Designing a nanobody against a Pediococcus cold-shock DNA-binding domain protein

The target, a cold-shock DNA-binding domain protein from Pediococcus: MGNLETGTVTSFDKTKGYGFIELDNGEKAFVHYSAVQSDDFKTLDENEVVQLMVAEGPKGLVAVKVFRKGEQD

The starting binder, a nanobody (VHH): EVQLQASGGGLVQPGGSLRLSCAASGITYNIIAMSWYRQAPGKQREVVATIALYGFTYYQDSVEGRFTISRDMAKNTVYLQMNSLKPEDTAVYFCNADRERGGITEYWGQGTQVTVSS

Co-folded model of the target and the binder:
């Protein structure tokens, strides 16, 4: 998929650097902090609305790029 | 319910190596990450390394380059290879698993003592 999706962070462990984003269609994507497109704050907050690119992984959707509100070019 | 059994601790001289093992049993589907934590006397328990879905790994800065986390999917076992051990690595090491079902639930194993002493 090359299109941006909109999703809500349902959980994110700031110490371990991973969590899940629920897309508007109800699908859940695994997110690692390295997918966050920010030089300053590679973190996410629970209930934060983000845009993301997803890909299919062996166990479901994976967030490949995550853009926090105001972080897009 | 996830059951975790950690082993492999011991007494070692500085510069030595140990390999910790953590075997998961019970209901192990939807485990999304497994981690090693450690706790030294009088200190807070801290994450040392995590291995997550799709092979993502995380290391605490103080151990990066010395410790390696890996997983044997066939045995439901996670390993922590600890090289170049230092006295400050002395702690009780705990295995941890995160399972996702409508939220993340943590499971803990019993600790295994690692002592690095000259």
């Amino acid at each position: 998929m090359g299109n941006l999706e909109t999703g809500t962070v349902t959980s994110f462990d700031k110490t371990k650097g991973y969590g899940f984003i629920e897309l508007d269609n109800g699908e859940k994507a695994f997110v690692h902090y390295s997918a966050v497109q920010s030089d300053d704050f590679k973190t996410l907050d629970e209930n934060e609305v983000v845009q993301l690119m997803v890909a299919e992984g062996p166990k479901g959707l994976v967030a490949v790029k995550v853009f926090r509100k105001g972080e897009q070019d | 319910e996830v059951q975790l059994q950690a082993s492999g601790g011991g007494l070692v001289q500085p510069g030595g190596s140990l390999r910790l093992s953590c075997a998961a049993s019970g209901i192990t589907y939807n485990i999304i990450a497994m981690s090693w934590y450690r706790q030294a006397p009088g200190k807070q328990r801290e994450v040392v390394a995590t291995i997550a879905l799709y092979g993502f790994t995380y290391y605490q800065d103080s151990v990066e380059g010395r410790f390696t986390i890996s997983r044997d999917m066939a045995k439901n076992t996670v390993y922590l290879q600890m090289n170049s051990l230092k006295p400050e690595d002395t702690a009780v090491y705990f295995c941890n698993a995160d399972r996702e079902r409508g939220g993340i639930t943590e499971y803990w194993g019993q600790g295994t003592q690692v002592t690095v002493s000259s």

The site spans target strands bearing Tyr18, Phe20, Lys28, Phe30, His32 and Val62, with Tyr33 and Ser34 in a neighboring helix. Two target loops, Lys14 to Lys16 and Pro58 to Gly60, complete a surface rich in aromatic rings and positive charge.

All structures and outcomes here come from computation, and none has been checked by experiment. Numbering is sequential along each chain rather than by an antibody scheme. Each design is made from, and compared with, the best so far, called the baseline.

1. I32Y+Y54H, in CDR1 and CDR2, underperforms the starting sequence in silico. An aliphatic side chain becomes a larger aromatic one, and a phenol becomes a smaller imidazole. Neither binder is placed reliably on the target, so contacts cannot explain the result.

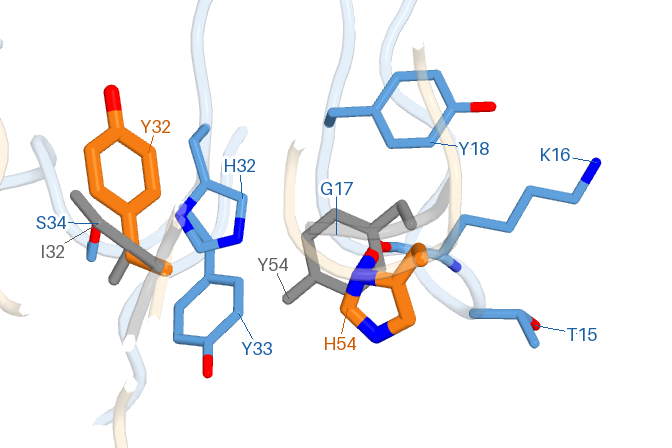
I32Y+Y54H near target Thr15, Lys16, Tyr18 and His32, with the old binder laid onto the new pose; old side chains are gray, new ones orange and target residues blue. Only one of the repeated predictions is pictured each time, with dashes for its possible hydrogen bonds; the description keeps to bonds found in a majority of the models.

2. D98N, in CDR3, is inferior by the score. The substitution keeps the side chain's shape and removes its negative charge. That charge may be useful against a lysine-rich site, but there is no dependable pose to confirm it.

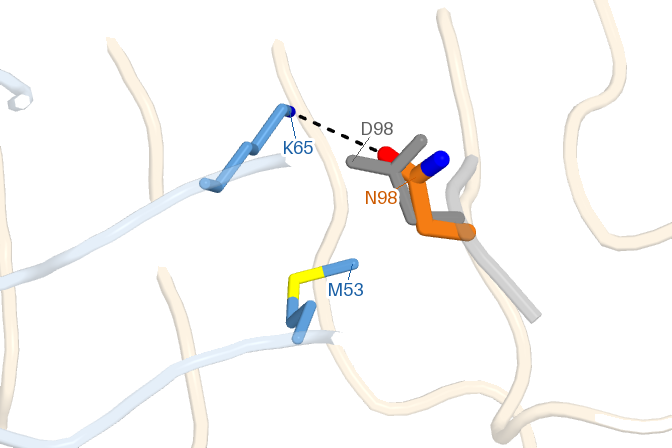
D98N near target Met53 and Lys65, with the old binder laid onto the new pose.

3. With Y54V+D98W, predicted binding is weaker. CDR2 loses an aromatic ring, while CDR3 trades its carboxylate for a bulky indole. The binding mode remains uncertain, and the two effects cannot be separated.

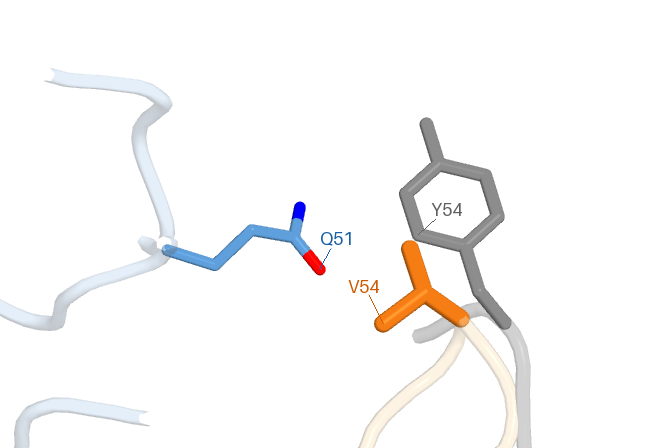
Y54V near target Gln51, with the old binder laid onto the new pose.

4. A33F+F56Y is predicted to destabilize the complex. It puts a ring in place of a methyl group in CDR1 and adds a hydroxyl in CDR2. Without a trustworthy pose the cause is unknown, and the starting sequence remains the baseline.

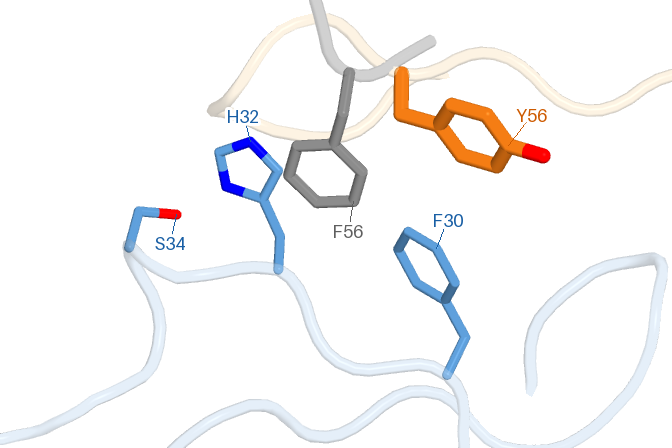
F56Y with target Phe30, His32 and Ser34.

5. Y58N, in CDR2, is far superior by the score and becomes the baseline. The nanobody now adopts a well-defined pose, in which its Asn58 hydrogen-bonds to the backbone of target Thr15 and rests against target Lys16, Gly17 and Tyr33. Glycine leaves the backbone exposed, and a small polar amide plausibly fits there more easily than a broad, rigid ring.

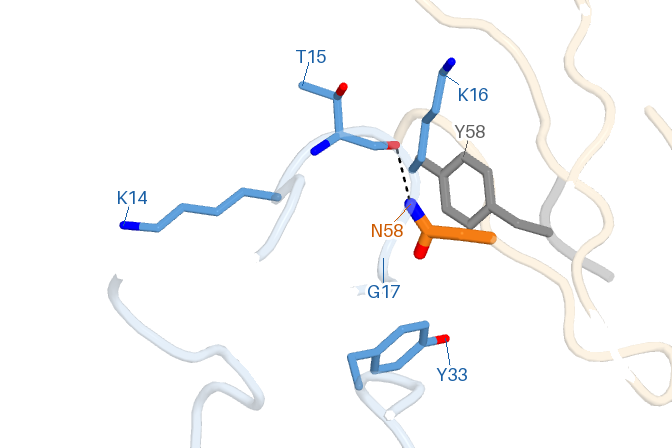
Y58N with target Thr15, Lys16, Gly17 and Tyr33.

6. L53P, in CDR2, makes predicted binding much weaker. Proline still meets target Phe30, as leucine does, but the backbone of binder Tyr29 loses its hydrogen bond to target Lys59, and binder Asn58 loses touch with target Gly17. Proline restricts the backbone and lacks an amide hydrogen, so it may distort the loop.

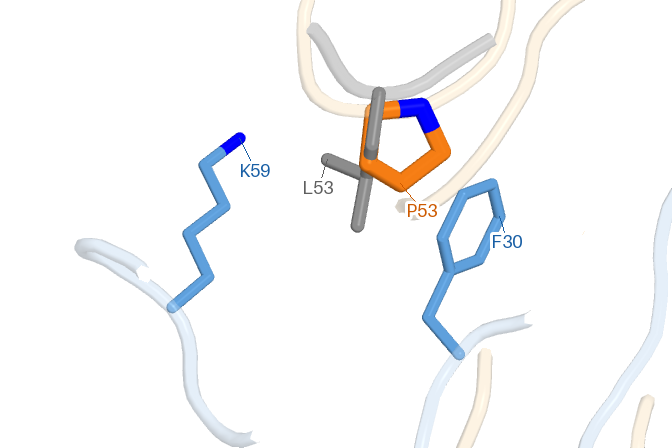
L53P with target Phe30 and Lys59.

7. N96E, in CDR3, leaves the score essentially level and is not retained. A hydrogen bond to target Lys16 becomes a salt bridge. The added attraction may be offset by the cost of stripping water from a carboxylate, making the neutral amide a comparable partner.

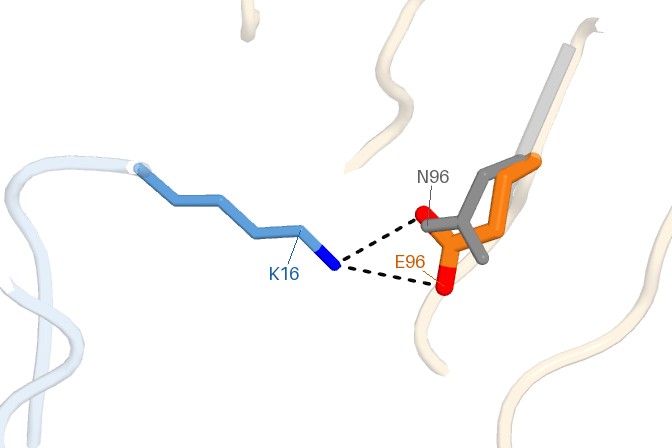
N96E with target Lys16.

8. N58Y+E100D underperforms in silico. The restored tyrosine lies against target Thr15 and Lys16, without the backbone hydrogen bond or the contacts with target Gly17 and Tyr33. In CDR3, the shorter Asp100 keeps the salt bridge to target Lys28 but no longer reaches target Phe20. The bond from binder Tyr29 to target Lys59 also disappears. Either substitution could be responsible.

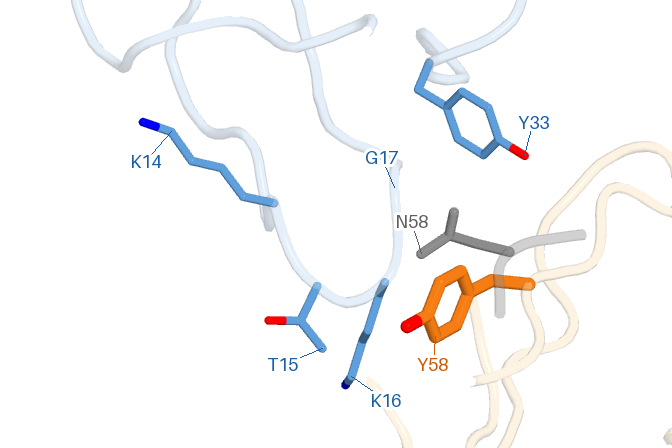
N58Y with target Thr15, Lys16, Gly17 and Tyr33.

9. Y54L is predicted to destabilize the complex. Leucine preserves the nonpolar contacts with target Pro58 and Val62, but lacks tyrosine's hydrogen bond to the backbone of target Lys59. A new contact between binder Leu53 and that lysine does not appear to compensate. This target loop seems to favor a side chain offering both a hydrophobic face and a polar tip.

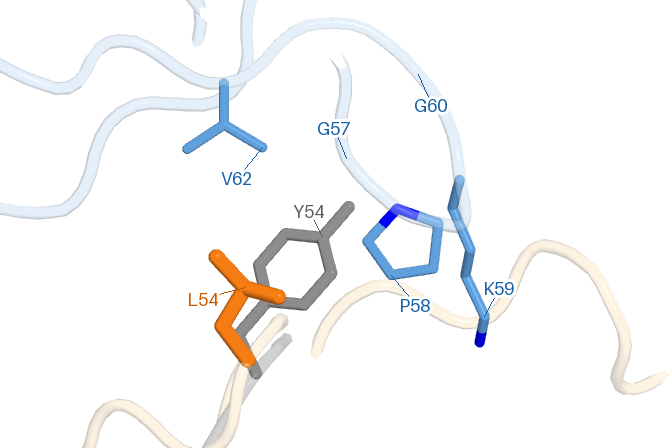
Y54L with target Pro58, Lys59 and Val62.

10. F56L gives stronger predicted binding and joins Y58N in the baseline. Binder Phe56 contacts target Phe30 and His32, whereas leucine contacts only His32, and binder Tyr29 loses its bond to target Lys59. These losses do not explain the gain, although a smaller side chain may let CDR2 settle more comfortably. The Tyr29 bond appears dispensable.

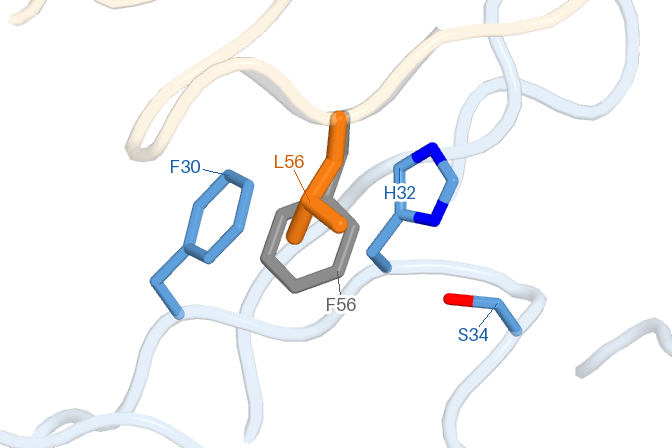
F56L with target Phe30, His32 and Ser34.

11. N58K+E106Q is predicted to stabilize the complex, and both substitutions are carried forward. Binder Lys58 gives up the hydrogen bond to target Thr15 but still lies along target Lys16, Gly17 and Tyr33, as a slender, flexible chain can. In CDR3, Glu106 forms a salt bridge with target Lys16, which Gln106 only grazes. The lost polar interactions offer no reason for the improvement, and neither substitution can be credited alone.

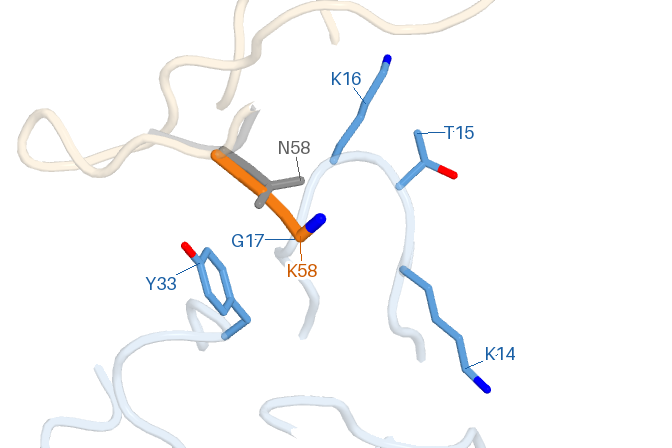
N58K with target Thr15, Lys16, Gly17 and Tyr33.

12. Y29S, in CDR1, performs about the same in silico, so the baseline stands. Neither tyrosine nor serine makes a persistent target contact in this background, which probably explains why removing the ring matters so little.

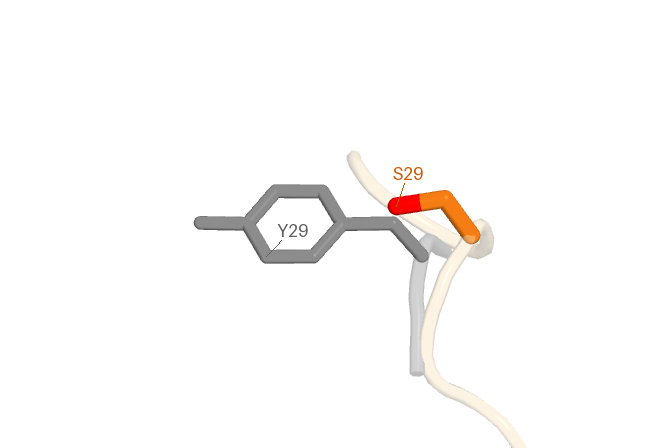
Y29S, with no target residue close enough to draw.

13. With G102S, in CDR3, predicted binding is practically unchanged, and the substitution is not kept. Neither residue engages the target consistently, and the loop seems to tolerate a small side chain here.

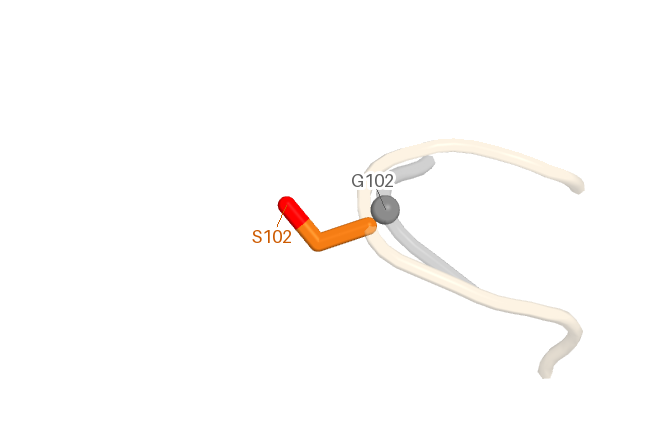
G102S, with no target residue within drawing range.

14. A33D is predicted to destabilize the complex severely. Binder Ala33 sets its methyl group against target Tyr18, while the aspartate design has no reliable pose. A larger, charged group pressed against an aromatic ring would probably lose hydration with little in return.

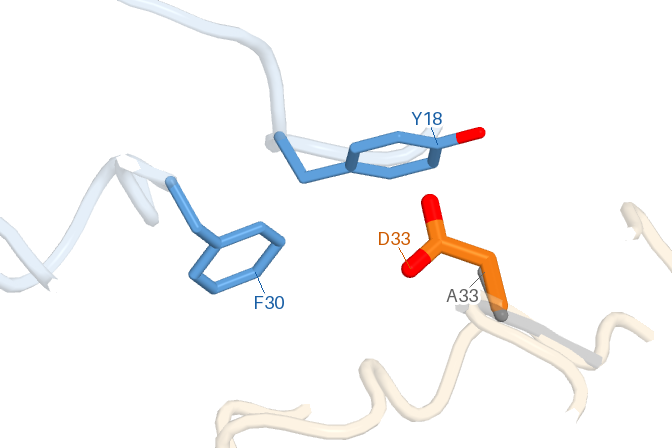
A33D laid onto the earlier design's pose, with target Tyr18 and Phe30.

15. S35K, in CDR1, is far inferior by the score. Binder Ser35 only brushes target Lys16, yet with lysine here the nanobody can no longer be placed with confidence. Crowding and repulsion between the lysines are both plausible causes. A residue with little contact may still have little room to grow.

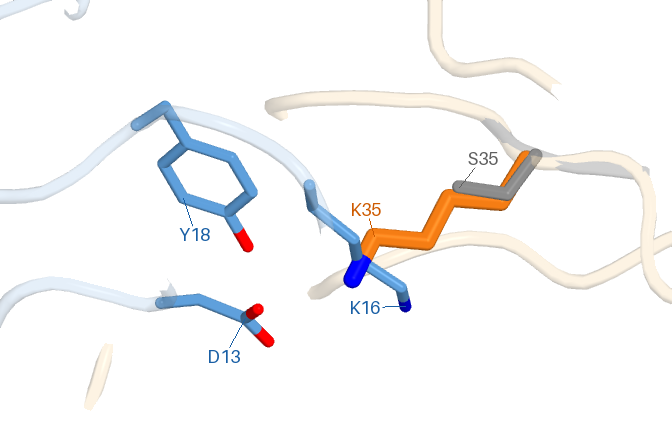
S35K laid onto the earlier design's pose, with target Asp13, Lys16 and Tyr18.

16. A52F, in CDR2, underperforms by a wide margin in silico. Alanine touches target Phe30, while phenylalanine also reaches target Lys16, Tyr18 and His32. Binder Ser35, Tyr54 and Lys58 gain contacts too, but binder Thr50 loses its contact with target Lys16. The ring may force a closely fitted interface to rearrange, so added contacts need not mean a better fit.

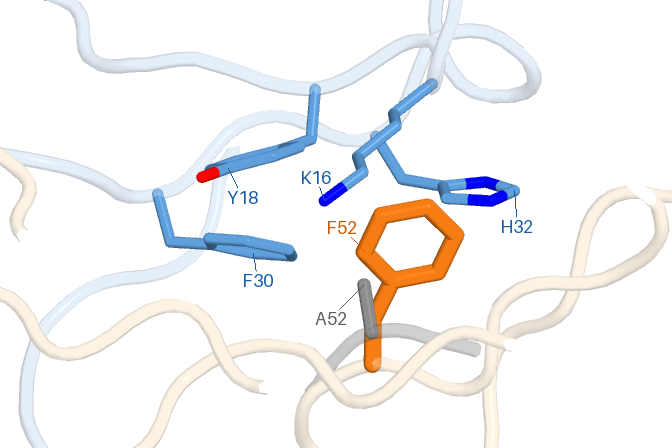
A52F with target Lys16, Tyr18, Phe30 and His32.

17. N96M weakens predicted binding. Methionine lies against target Lys16 without the hydrogen bond that asparagine supplies. Since glutamate performs about as well as asparagine here, the lysine's ammonium group seems to need a polar partner, whether neutral or charged.

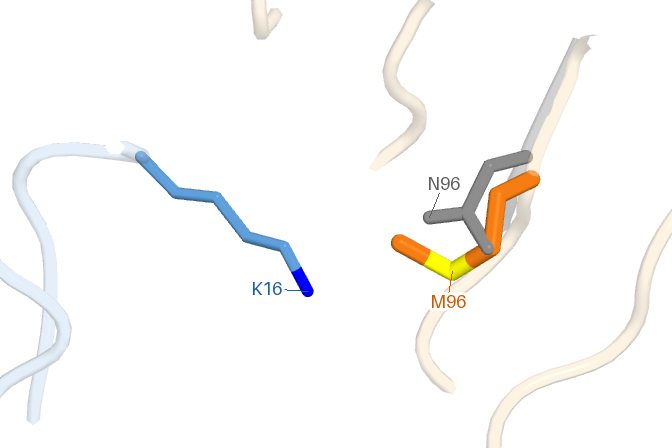
N96M with target Lys16.

The best design overall is design 11, which carries F56L+Y58K+E106Q relative to the start and far outperforms it in silico, with a confidently modelled interface: EVQLQASGGGLVQPGGSLRLSCAASGITYNIIAMSWYRQAPGKQREVVATIALYGLTKYQDSVEGRFTISRDMAKNTVYLQMNSLKPEDTAVYFCNADRERGGITQYWGQGTQVTVSS

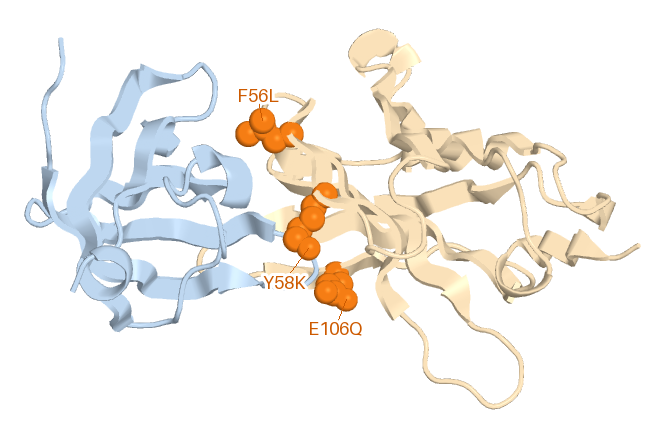
The final complex, with the target pale blue, the binder pale orange and side chains that differ from the start as orange spheres.

The predictions favor a binder that surrounds target Lys16 with oxygen-bearing side chains. Binder Asn96 and framework Tyr37 supply hydrogen bonds and Asp98 a salt bridge, while binder Val47 and Thr50 pack alongside. Binder Asp98 also hydrogen-bonds to target Tyr18, and binder Glu100 pairs with target Lys28 while covering target Phe20.

Over the target's aromatic rings, the models prefer compact aliphatic groups: binder Ile32 and Ala33 on target Tyr18, binder Ala52 and Leu53 on target Phe30, and binder Leu56 on target His32. They also favor tyrosine at binder position 54, for both packing and hydrogen bonding, and asparagine or lysine over tyrosine at 58, although lysine is tested only alongside E106Q.

In the binder, the predictions argue most strongly against aspartate at 33, lysine at 35, a bulky ring at 52 and proline at 53, and also against losing the hydrogen-bonding groups at 54 and 96.